Scientist: An arginine lies on a strand near several glutamates in our target, a pyridoxamine 5'-phosphate oxidase family protein from Hymenobacteraceae.

The target is: MLGELNQTQIDYVLRSQAVGRLGCCAGGQVYIVPITYVYEDPYIYGHTKEGLKVNMMRKNPHVCFEVDIIQNLANWQSVILQGEYEELSGQENQQALEIIKSRITPLLSSEFILPAASPDIHHSITASRLVRVSYRILINHKTGRYEKR

The starting antibody Fv is: VH: EVQLQESGPSLVKPSQTLSLTCSVTGDSFNINQVSWIRKFPGNKLEYMGYITYRDLTYYHPSLKSRISITRDTSKNQHYLQLSSVTTEDTATYYCANRRLEYWGEGTLVTVSA VL: DIVLTQSPATLSVTPGDSVSLSCRASQSIGHRLHWYQQKSHESPRLLIKYVDVLESGIPSRFSGSGSGTDFTLSINSVETEDFGMYFCQQDYKDPFTFGGGTKLEIK

In silico complex, binder last:
């Protein structure tokens, strides 16, 4: 049975997962990367270092995001979002960091730790030299599909 | 596309409250986050404050005791109130979206006895 | 507060000239520097965001460069429609601030 998820089911998928795929496009180039995220309607929040995806989203803020729950080839749920990239600063940056911190376990939050510390690299000095960006995606549209047997 | 338009009185007396309305049209997410900016005589721009989707407000420290930014989501309208005005508040007032990508036409407000 | 100092205050040029406008921040603001144009009797218009990202619909003769504290807006071959005021703006730290502006005028 193939079908469409309702809004409650879409919200469940978004709230239950921590990693999705962010798609961005600029100058005809398409780029898709996994991101660790926090969903709090109408936003997806993230924290990352500067790089290709940030540069592309600064040029073209219209993005796509996908997240799923796949049990097997006949039982899965998938959500696709269309939205707009927002780079955060000031008070909004501090609030985003608090949202991310409260929702992400220590093992999943290594990318979201303040610049003074990062367990990913094993040395906080190295992590503190990386330029990091807090961002959110303002969700314009949500769709979901599923298969269940 | 986002469109913004300011409205309100063009003349306000000292010590009164300046009240302006910003009417916004466009996509639903951009209409909820508005900034207010004013341009003084002599081309000096001041970022007055903003309101976000969650009704979080930020106000310029010099205005904090006198300013209020609010909204009515059912009308797609945002409101600026500035109390206890003086002639130094004479300026062209703009509303814009949160990131200053789309601007209203501006409205000149003169504070004069 | 982060002070943005624009220079020169006035720049007089002939159409076809290439020009550079300076914006200097009182502290490092990374890439959080944006440029606006305001022509006579018009509202400000975003030209460049994040130092060097050209806003959609803005002619390619406009470009931006710099980082940290020193930023430049360049106009390659000024056209008659380019005369007016130019402002830099930072949104790195509250309160967000504008520069004092550079007036680009016909010589």
């Amino acid at each position: 049975m193939l079908g469409e998820l309702n809004q409650t089911q879409i919200d469940y998928v978004l709230r239950s997962q921590a990693v999705g795929r962010l798609g961005c496009c600029a100058g005809g180039q398409v780029y898709i990367v996994p991101i660790t995220y926090v969903y709090e309607d109408p936003y997806i929040y993230g924290h990352t270092k500067e790089g290709l995806k940030v540069n592309m989203m600064r040029k073209n803020p219209h993005v796509c995001f996908e997240v799923d729950i796949i049990q097997n080839l006949a039982n899965w749920q998938s959500v696709i979002l269309q939205g707009e990239y927002e780079e955060l600063s000031g008070q909004e940056n501090q609030q985003a960091l608090e949202i991310i911190k409260s929702r992400i376990t220590p093992l999943l939050s290594s990318e979201f730790i303040l610049p003074a510390a990062s367990p990913d690299i094993h040395h906080s000095i190295t992590a503190s030299r990386l330029v990091r960006v807090s961002y959110r995606i303002l969700i314009n549209h949500k769709t979901g599909r599923y298969e269940k047997r | 596309e986002v469109q913004l338009q300011e409205s309100g009185p063009s003349l306000v007396k000292p010590s009164q409250t300046l009240s302006l309305t910003c009417s916004v049209t466009g996509d639903s997410f951009n209409i909820n986050q508005v900034s207010w900016i004013r341009k003084f005589p002599g081309n000096k721009l001041e970022y007055m404050g903003y309101i976000t989707y969650r009704d979080l407000t930020y106000y310029h420290p010099s205005l904090k005791s006198r300013i209020s930014i609010t909204r009515d989501t059912s009308k797609n309208q945002h409101y600026l109130q500035l109390s206890s005005v003086t002639t130094e508040d004479t300026a062209t007032y703009y509303c814009a979206n949160r990131r200053l990508e789309y601007w209203g036409e501006g409205t000149l407000v003169t504070v004069s006895a | 507060d982060i002070v943005l100092t624009q220079s020169p205050a006035t720049l007089s040029v002939t159409p076809g000239d290439s020009v550079s406008l300076s914006c200097r921040a009182s502290q490092s603001i990374g890439h959080r520097l944006h440029w606006y144009q305001q022509k006579s009797h018009e509202s400000p218009r975003l030209l460049i965001k994040y130092v060097d990202v050209l806003e959609s619909g803005i002619p390619s003769r406009f470009s931006g460069s710099g980082s940290g504290t020193d930023f430049t807006l360049s106009i390659n071959s000024v056209e008659t429609e380019d005369f007016g005021m130019y402002f830099c703006q930072q949104d790195y730290k509250d309160p967000f601030t504008f520069g004092g502006g550079t007036k680009l005028e016909i010589k």

Colleague: That is target Arg136. Numbering is sequential along each chain, and residues without a heavy-chain or light-chain label belong to the target. Every structure and binding outcome here is computed rather than measured.

Scientist: Heavy-chain Arg54 grazes Glu40, and heavy-chain Leu56 rests on Gln95, both from CDR-H2. What is the impact of Arg54Trp with Leu56Ser?

Colleague: Predicted binding strength drops sharply. The mutant has no reliable placement, so contacts cannot explain why.

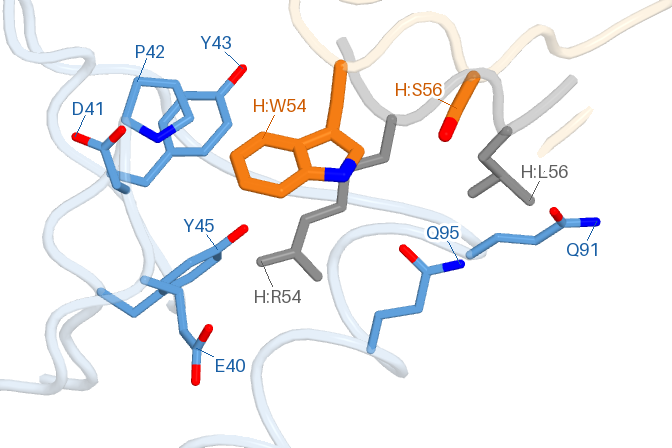
Heavy-chain Arg54Trp and Leu56Ser near Glu40 and Gln95, with old side chains gray, new ones orange and target residues blue. Here and below, any dashes link polar atoms that lie close in one sampled model; the description keeps to bonds found in a majority of the models.

Scientist: Heavy-chain Gln33 hydrogen-bonds to Glu86 and Arg136, while heavy-chain Tyr50 brushes Gln91 and Glu92. If we make Gln33Tyr and Tyr50Trp, do we lose affinity?

Colleague: Yes, predicted affinity falls steeply. The docking is again uncertain, though two larger side chains may crowd the site.

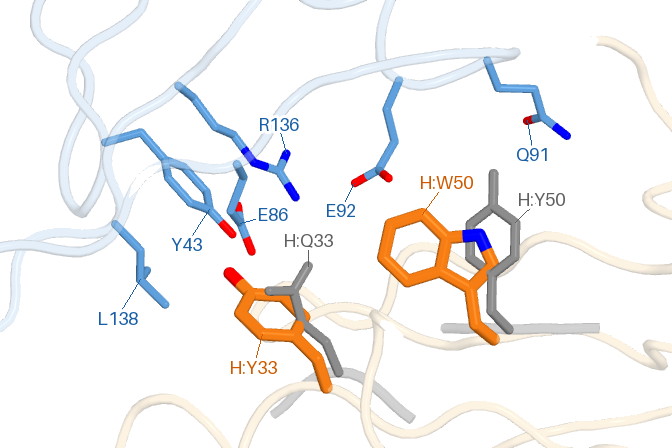
Heavy-chain Gln33Tyr and Tyr50Trp, overlaid on the earlier pose, near Glu86, Glu92 and Arg136.

Scientist: Heavy-chain Thr52 packs against Glu92, and light-chain Tyr92 skims Ser89 and Gly90. How would binding shift with Thr52Asp and Tyr92Leu?

Colleague: It would probably strengthen, making this the current lead. Heavy-chain Asp52 only grazes Gln95, but light-chain Leu92 makes a backbone hydrogen bond with Gly90. Heavy-chain Gln33 loses its bonds while heavy-chain Tyr50 and Thr57 gain bonds to Gln91, so resettling may explain the gain.

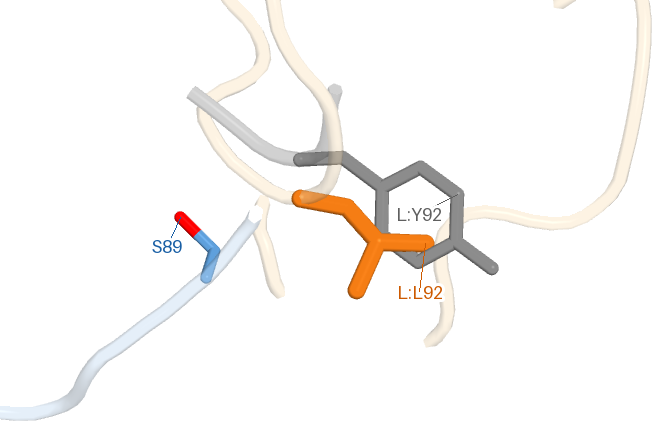
Light-chain Tyr92Leu beside Ser89.

Scientist: Heavy-chain Tyr53 lies against Pro42 and Tyr43. Light-chain Asp94 touches Gly90 and bonds to Gln91's backbone. Do Tyr53Leu and Asp94Glu improve complementarity?

Colleague: Yes, modelled binding improves, and both swaps join the current lead. Each keeps its contacts, and heavy-chain Leu53 adds a backbone hydrogen bond to Tyr43. The pose shifts, perhaps because leucine fits closer, though neither swap is isolated.

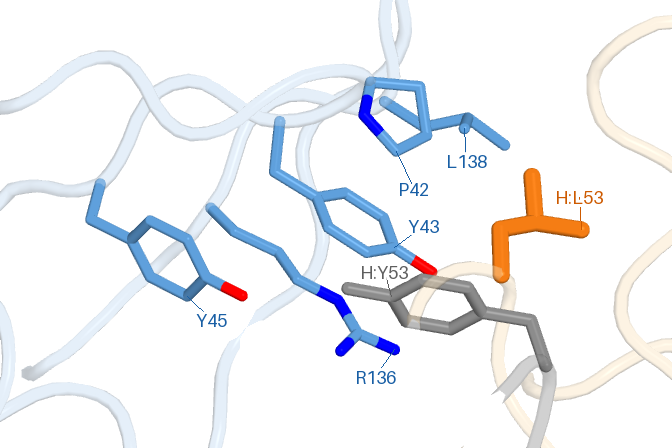
Heavy-chain Tyr53Leu near Pro42, Tyr43 and Leu138.

Scientist: Heavy-chain Asp52 now pairs with Arg136 but sits near negative Glu92. Heavy-chain Arg99 forms salt bridges with Glu84 and Glu86. What do Asp52Asn and Arg99Asn do?

Colleague: Predicted strength is essentially unaffected, so the current lead stays. Heavy-chain Asn52 hydrogen-bonds to Glu92, while heavy-chain Asn99 disengages. Relieved repulsion may offset the lost salt bridges.

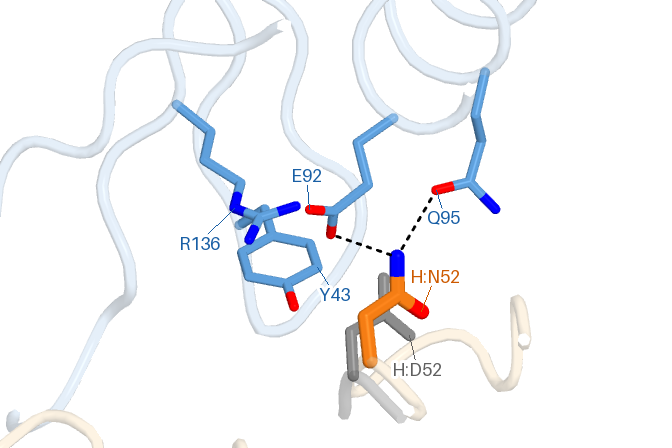
Heavy-chain Asp52Asn near Glu92 and Arg136.

Scientist: Heavy-chain Phe29 leans on Asn140, and light-chain Leu92 now just brushes Ser89 and Gly90. Would Phe29Pro with Leu92Glu cost affinity?

Colleague: No, predicted affinity is about the same, and neither is adopted. Heavy-chain Pro29 packs against Leu138 instead, and light-chain Glu92 remains peripheral. One packing contact seems to replace another.

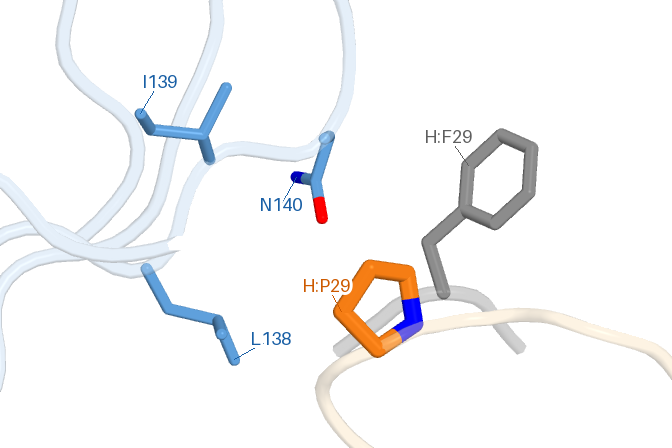
Heavy-chain Phe29Pro near Leu138 and Asn140.

Scientist: Heavy-chain Tyr50 bonds to Gln91 and packs against Glu92. Light-chain Tyr50 covers Arg58 and Glu87. How would binding respond to heavy-chain Tyr50Ser and light-chain Tyr50Gly?

Colleague: It would likely weaken greatly. Neither replacement keeps a stable contact. Removing both rings probably leaves gaps, though their separate costs are unknown.

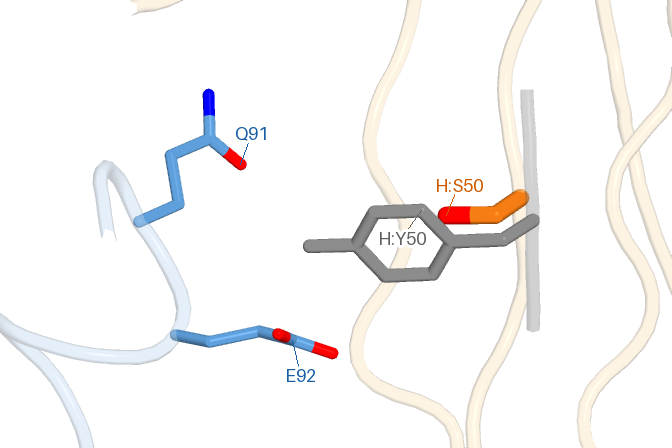
Heavy-chain Tyr50Ser near Gln91 and Glu92.

Scientist: Heavy-chain Asn30 hydrogen-bonds to Glu84, and light-chain Lys49, in the framework, bonds to Arg58's backbone. Do Asn30Ile and Lys49Asp make a better fit?

Colleague: No, modelled binding is much worse. Both positions disengage, and the salt bridge from heavy-chain Asp52 to Arg136 disappears. Neither new side chain can donate a hydrogen bond, which may leave both spots unanchored.

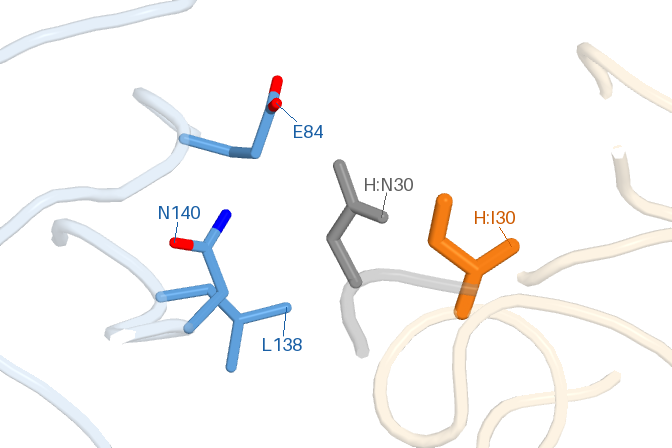
Heavy-chain Asn30Ile near Glu84 and Leu138.

Scientist: In CDR-H1, heavy-chain Phe29 still touches Asn140, and heavy-chain Asn30 holds Glu84. What is the effect of Phe29Pro with Asn30Thr?

Colleague: Predicted strength increases, and this becomes the current lead. Heavy-chain Pro29 packs against both Leu138 and Asn140. Heavy-chain Thr30 makes only glancing contact, but heavy-chain Ser28 takes over the Glu84 bond. Proline brought no gain in its earlier pairing, so the combination may reshape the loop.

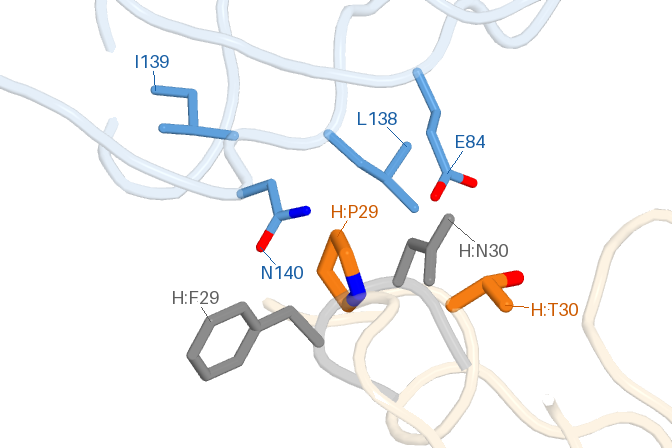
Heavy-chain Phe29Pro and Asn30Thr near Glu84, Leu138 and Asn140.

Scientist: Light-chain His31 hydrogen-bonds to Arg58 and Glu87. Light-chain Glu94 contacts Gly90 and Gln91's backbone. If we make His31Trp and Glu94Gly, do we lose affinity?

Colleague: Yes, predicted affinity falls. Light-chain Trp31 merely skims Glu50 and Arg58, and light-chain Gly94 grazes Gly90. The missing hydrogen bonds probably matter, and tryptophan's bulk adds little packing.

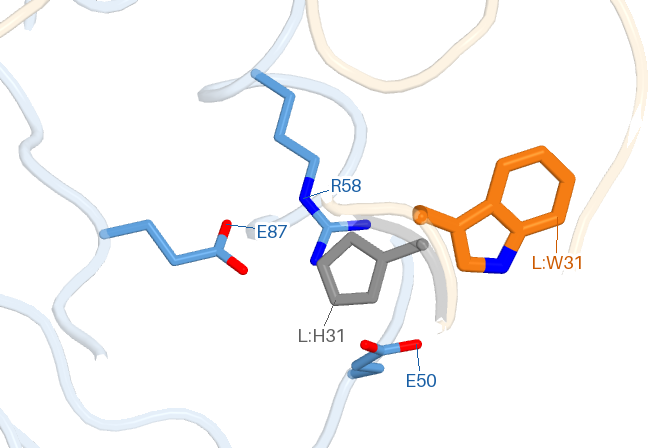
Light-chain His31Trp near Glu50, Arg58 and Glu87.

Scientist: Heavy-chain Leu53 nestles against Pro42, Tyr43 and Leu138. Heavy-chain Arg54 now pairs with Glu40, bonds to Asp41's backbone and lies on Tyr43. How would Leu53Ile and Arg54Asn shift binding?

Colleague: It would likely weaken. Heavy-chain Ile53 keeps the packing but loses the backbone bond to Tyr43, and heavy-chain Asn54 hardly reaches the target. This acidic edge may prefer a long, positive side chain.

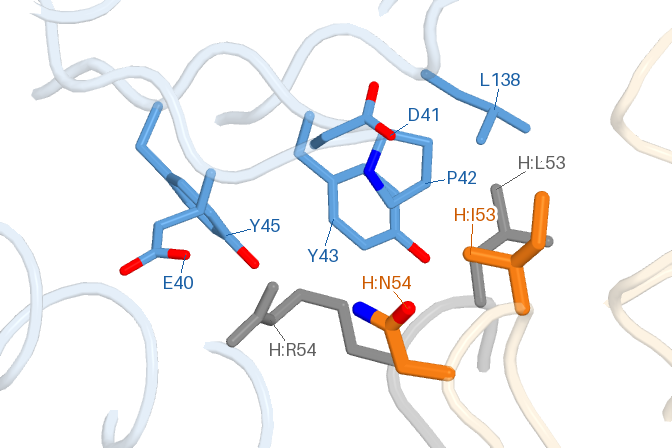
Heavy-chain Leu53Ile and Arg54Asn near Glu40, Pro42 and Tyr43.

Scientist: Heavy-chain Thr57 bonds to Gln91 through its own backbone, and light-chain Phe96 grazes Ser89. Do Thr57Asp and Phe96Tyr improve complementarity?

Colleague: No, modelled binding is about unchanged, and the current lead stands. Heavy-chain Asp57 retains the bond, presumably because it needs no particular side chain. Light-chain Tyr96 only brushes Ser89 and Glu92.

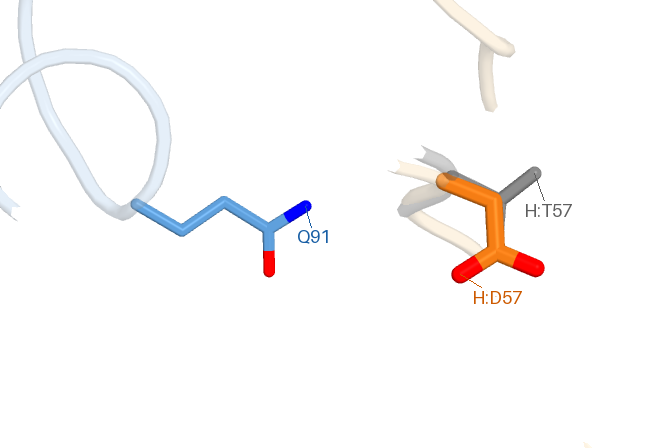
Heavy-chain Thr57Asp beside Gln91.

Scientist: Heavy-chain Leu53 touches Pro42, Tyr43 and Leu138. Light-chain Arg32 pairs with Glu87 and bonds to Ser89. What is the impact of Leu53Thr with Arg32Phe?

Colleague: Predicted strength decreases. Heavy-chain Thr53 keeps Pro42 and hydrogen-bonds to Tyr43, but loses Leu138. Light-chain Phe32 settles on Leu88 and Ser89, without the salt bridge. Less nonpolar packing and a lost charge pair could each contribute.

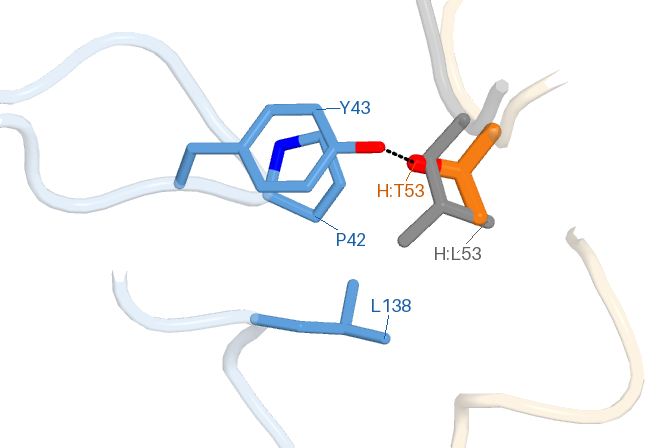
Heavy-chain Leu53Thr near Pro42, Tyr43 and Leu138.

Scientist: Heavy-chain Tyr50 engages Gln91 and Glu92, and heavy-chain Leu53 still occupies the Tyr43 patch. Would Tyr50Glu with Leu53Phe cost affinity?

Colleague: Yes, predicted affinity falls sharply. Heavy-chain Glu50 makes no lasting contact, perhaps repelled by Glu92. Heavy-chain Phe53 packs against Pro42 and Tyr43 but gives up Leu138 and the backbone bond.

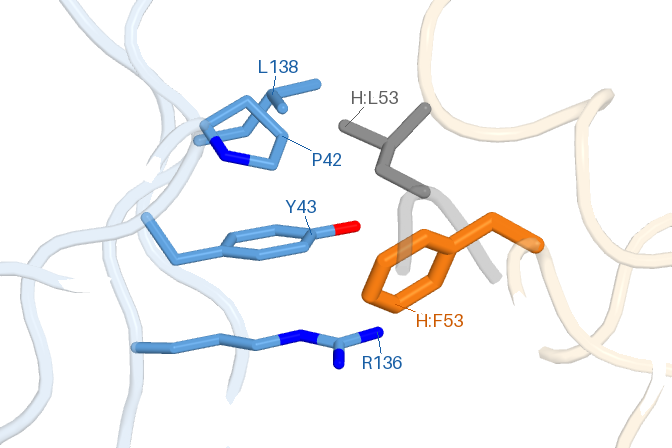
Heavy-chain Leu53Phe near Pro42, Tyr43 and Leu138.

Scientist: Which design comes out best?

Colleague: The one carrying heavy-chain Phe29Pro, Asn30Thr, Thr52Asp and Tyr53Leu with light-chain Tyr92Leu and Asp94Glu. It is predicted to bind far better than the start, with a confidently modelled interface.

Its sequence is: VH: EVQLQESGPSLVKPSQTLSLTCSVTGDSPTINQVSWIRKFPGNKLEYMGYIDLRDLTYYHPSLKSRISITRDTSKNQHYLQLSSVTTEDTATYYCANRRLEYWGEGTLVTVSA VL: DIVLTQSPATLSVTPGDSVSLSCRASQSIGHRLHWYQQKSHESPRLLIKYVDVLESGIPSRFSGSGSGTDFTLSINSVETEDFGMYFCQQDLKEPFTFGGGTKLEIK

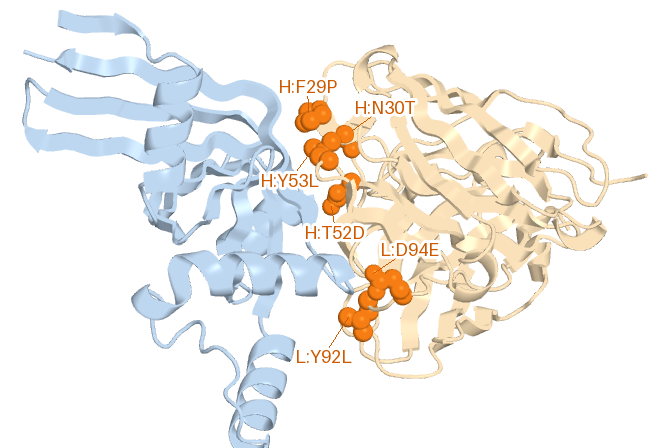
The final complex, with the target pale blue, the binder pale orange and changed side chains as orange spheres.

Scientist: So what does this target want?

Colleague: The predictions favor compact nonpolar side chains around Leu138: heavy-chain Leu53 toward Pro42 and Tyr43, and heavy-chain Pro29, accompanied by Thr30, toward Asn140. They favor tyrosine at position 50 of both chains, and arginines facing glutamates, notably heavy-chain Arg54 at Glu40 and light-chain Arg32 at Glu87. Hydrogen bonding comes from heavy-chain Gln33 and light-chain His31, Lys49 and Glu94.

Heavy-chain 57 and light-chain 92 and 96 look more tolerant, and heavy-chain Asp52 and Arg99 can become asparagines together. The predictions argue against shrinking those tyrosines, replacing that leucine, or trading polar contacts for bulky rings. Since every mutant pairs two swaps, each single-position preference remains an inference.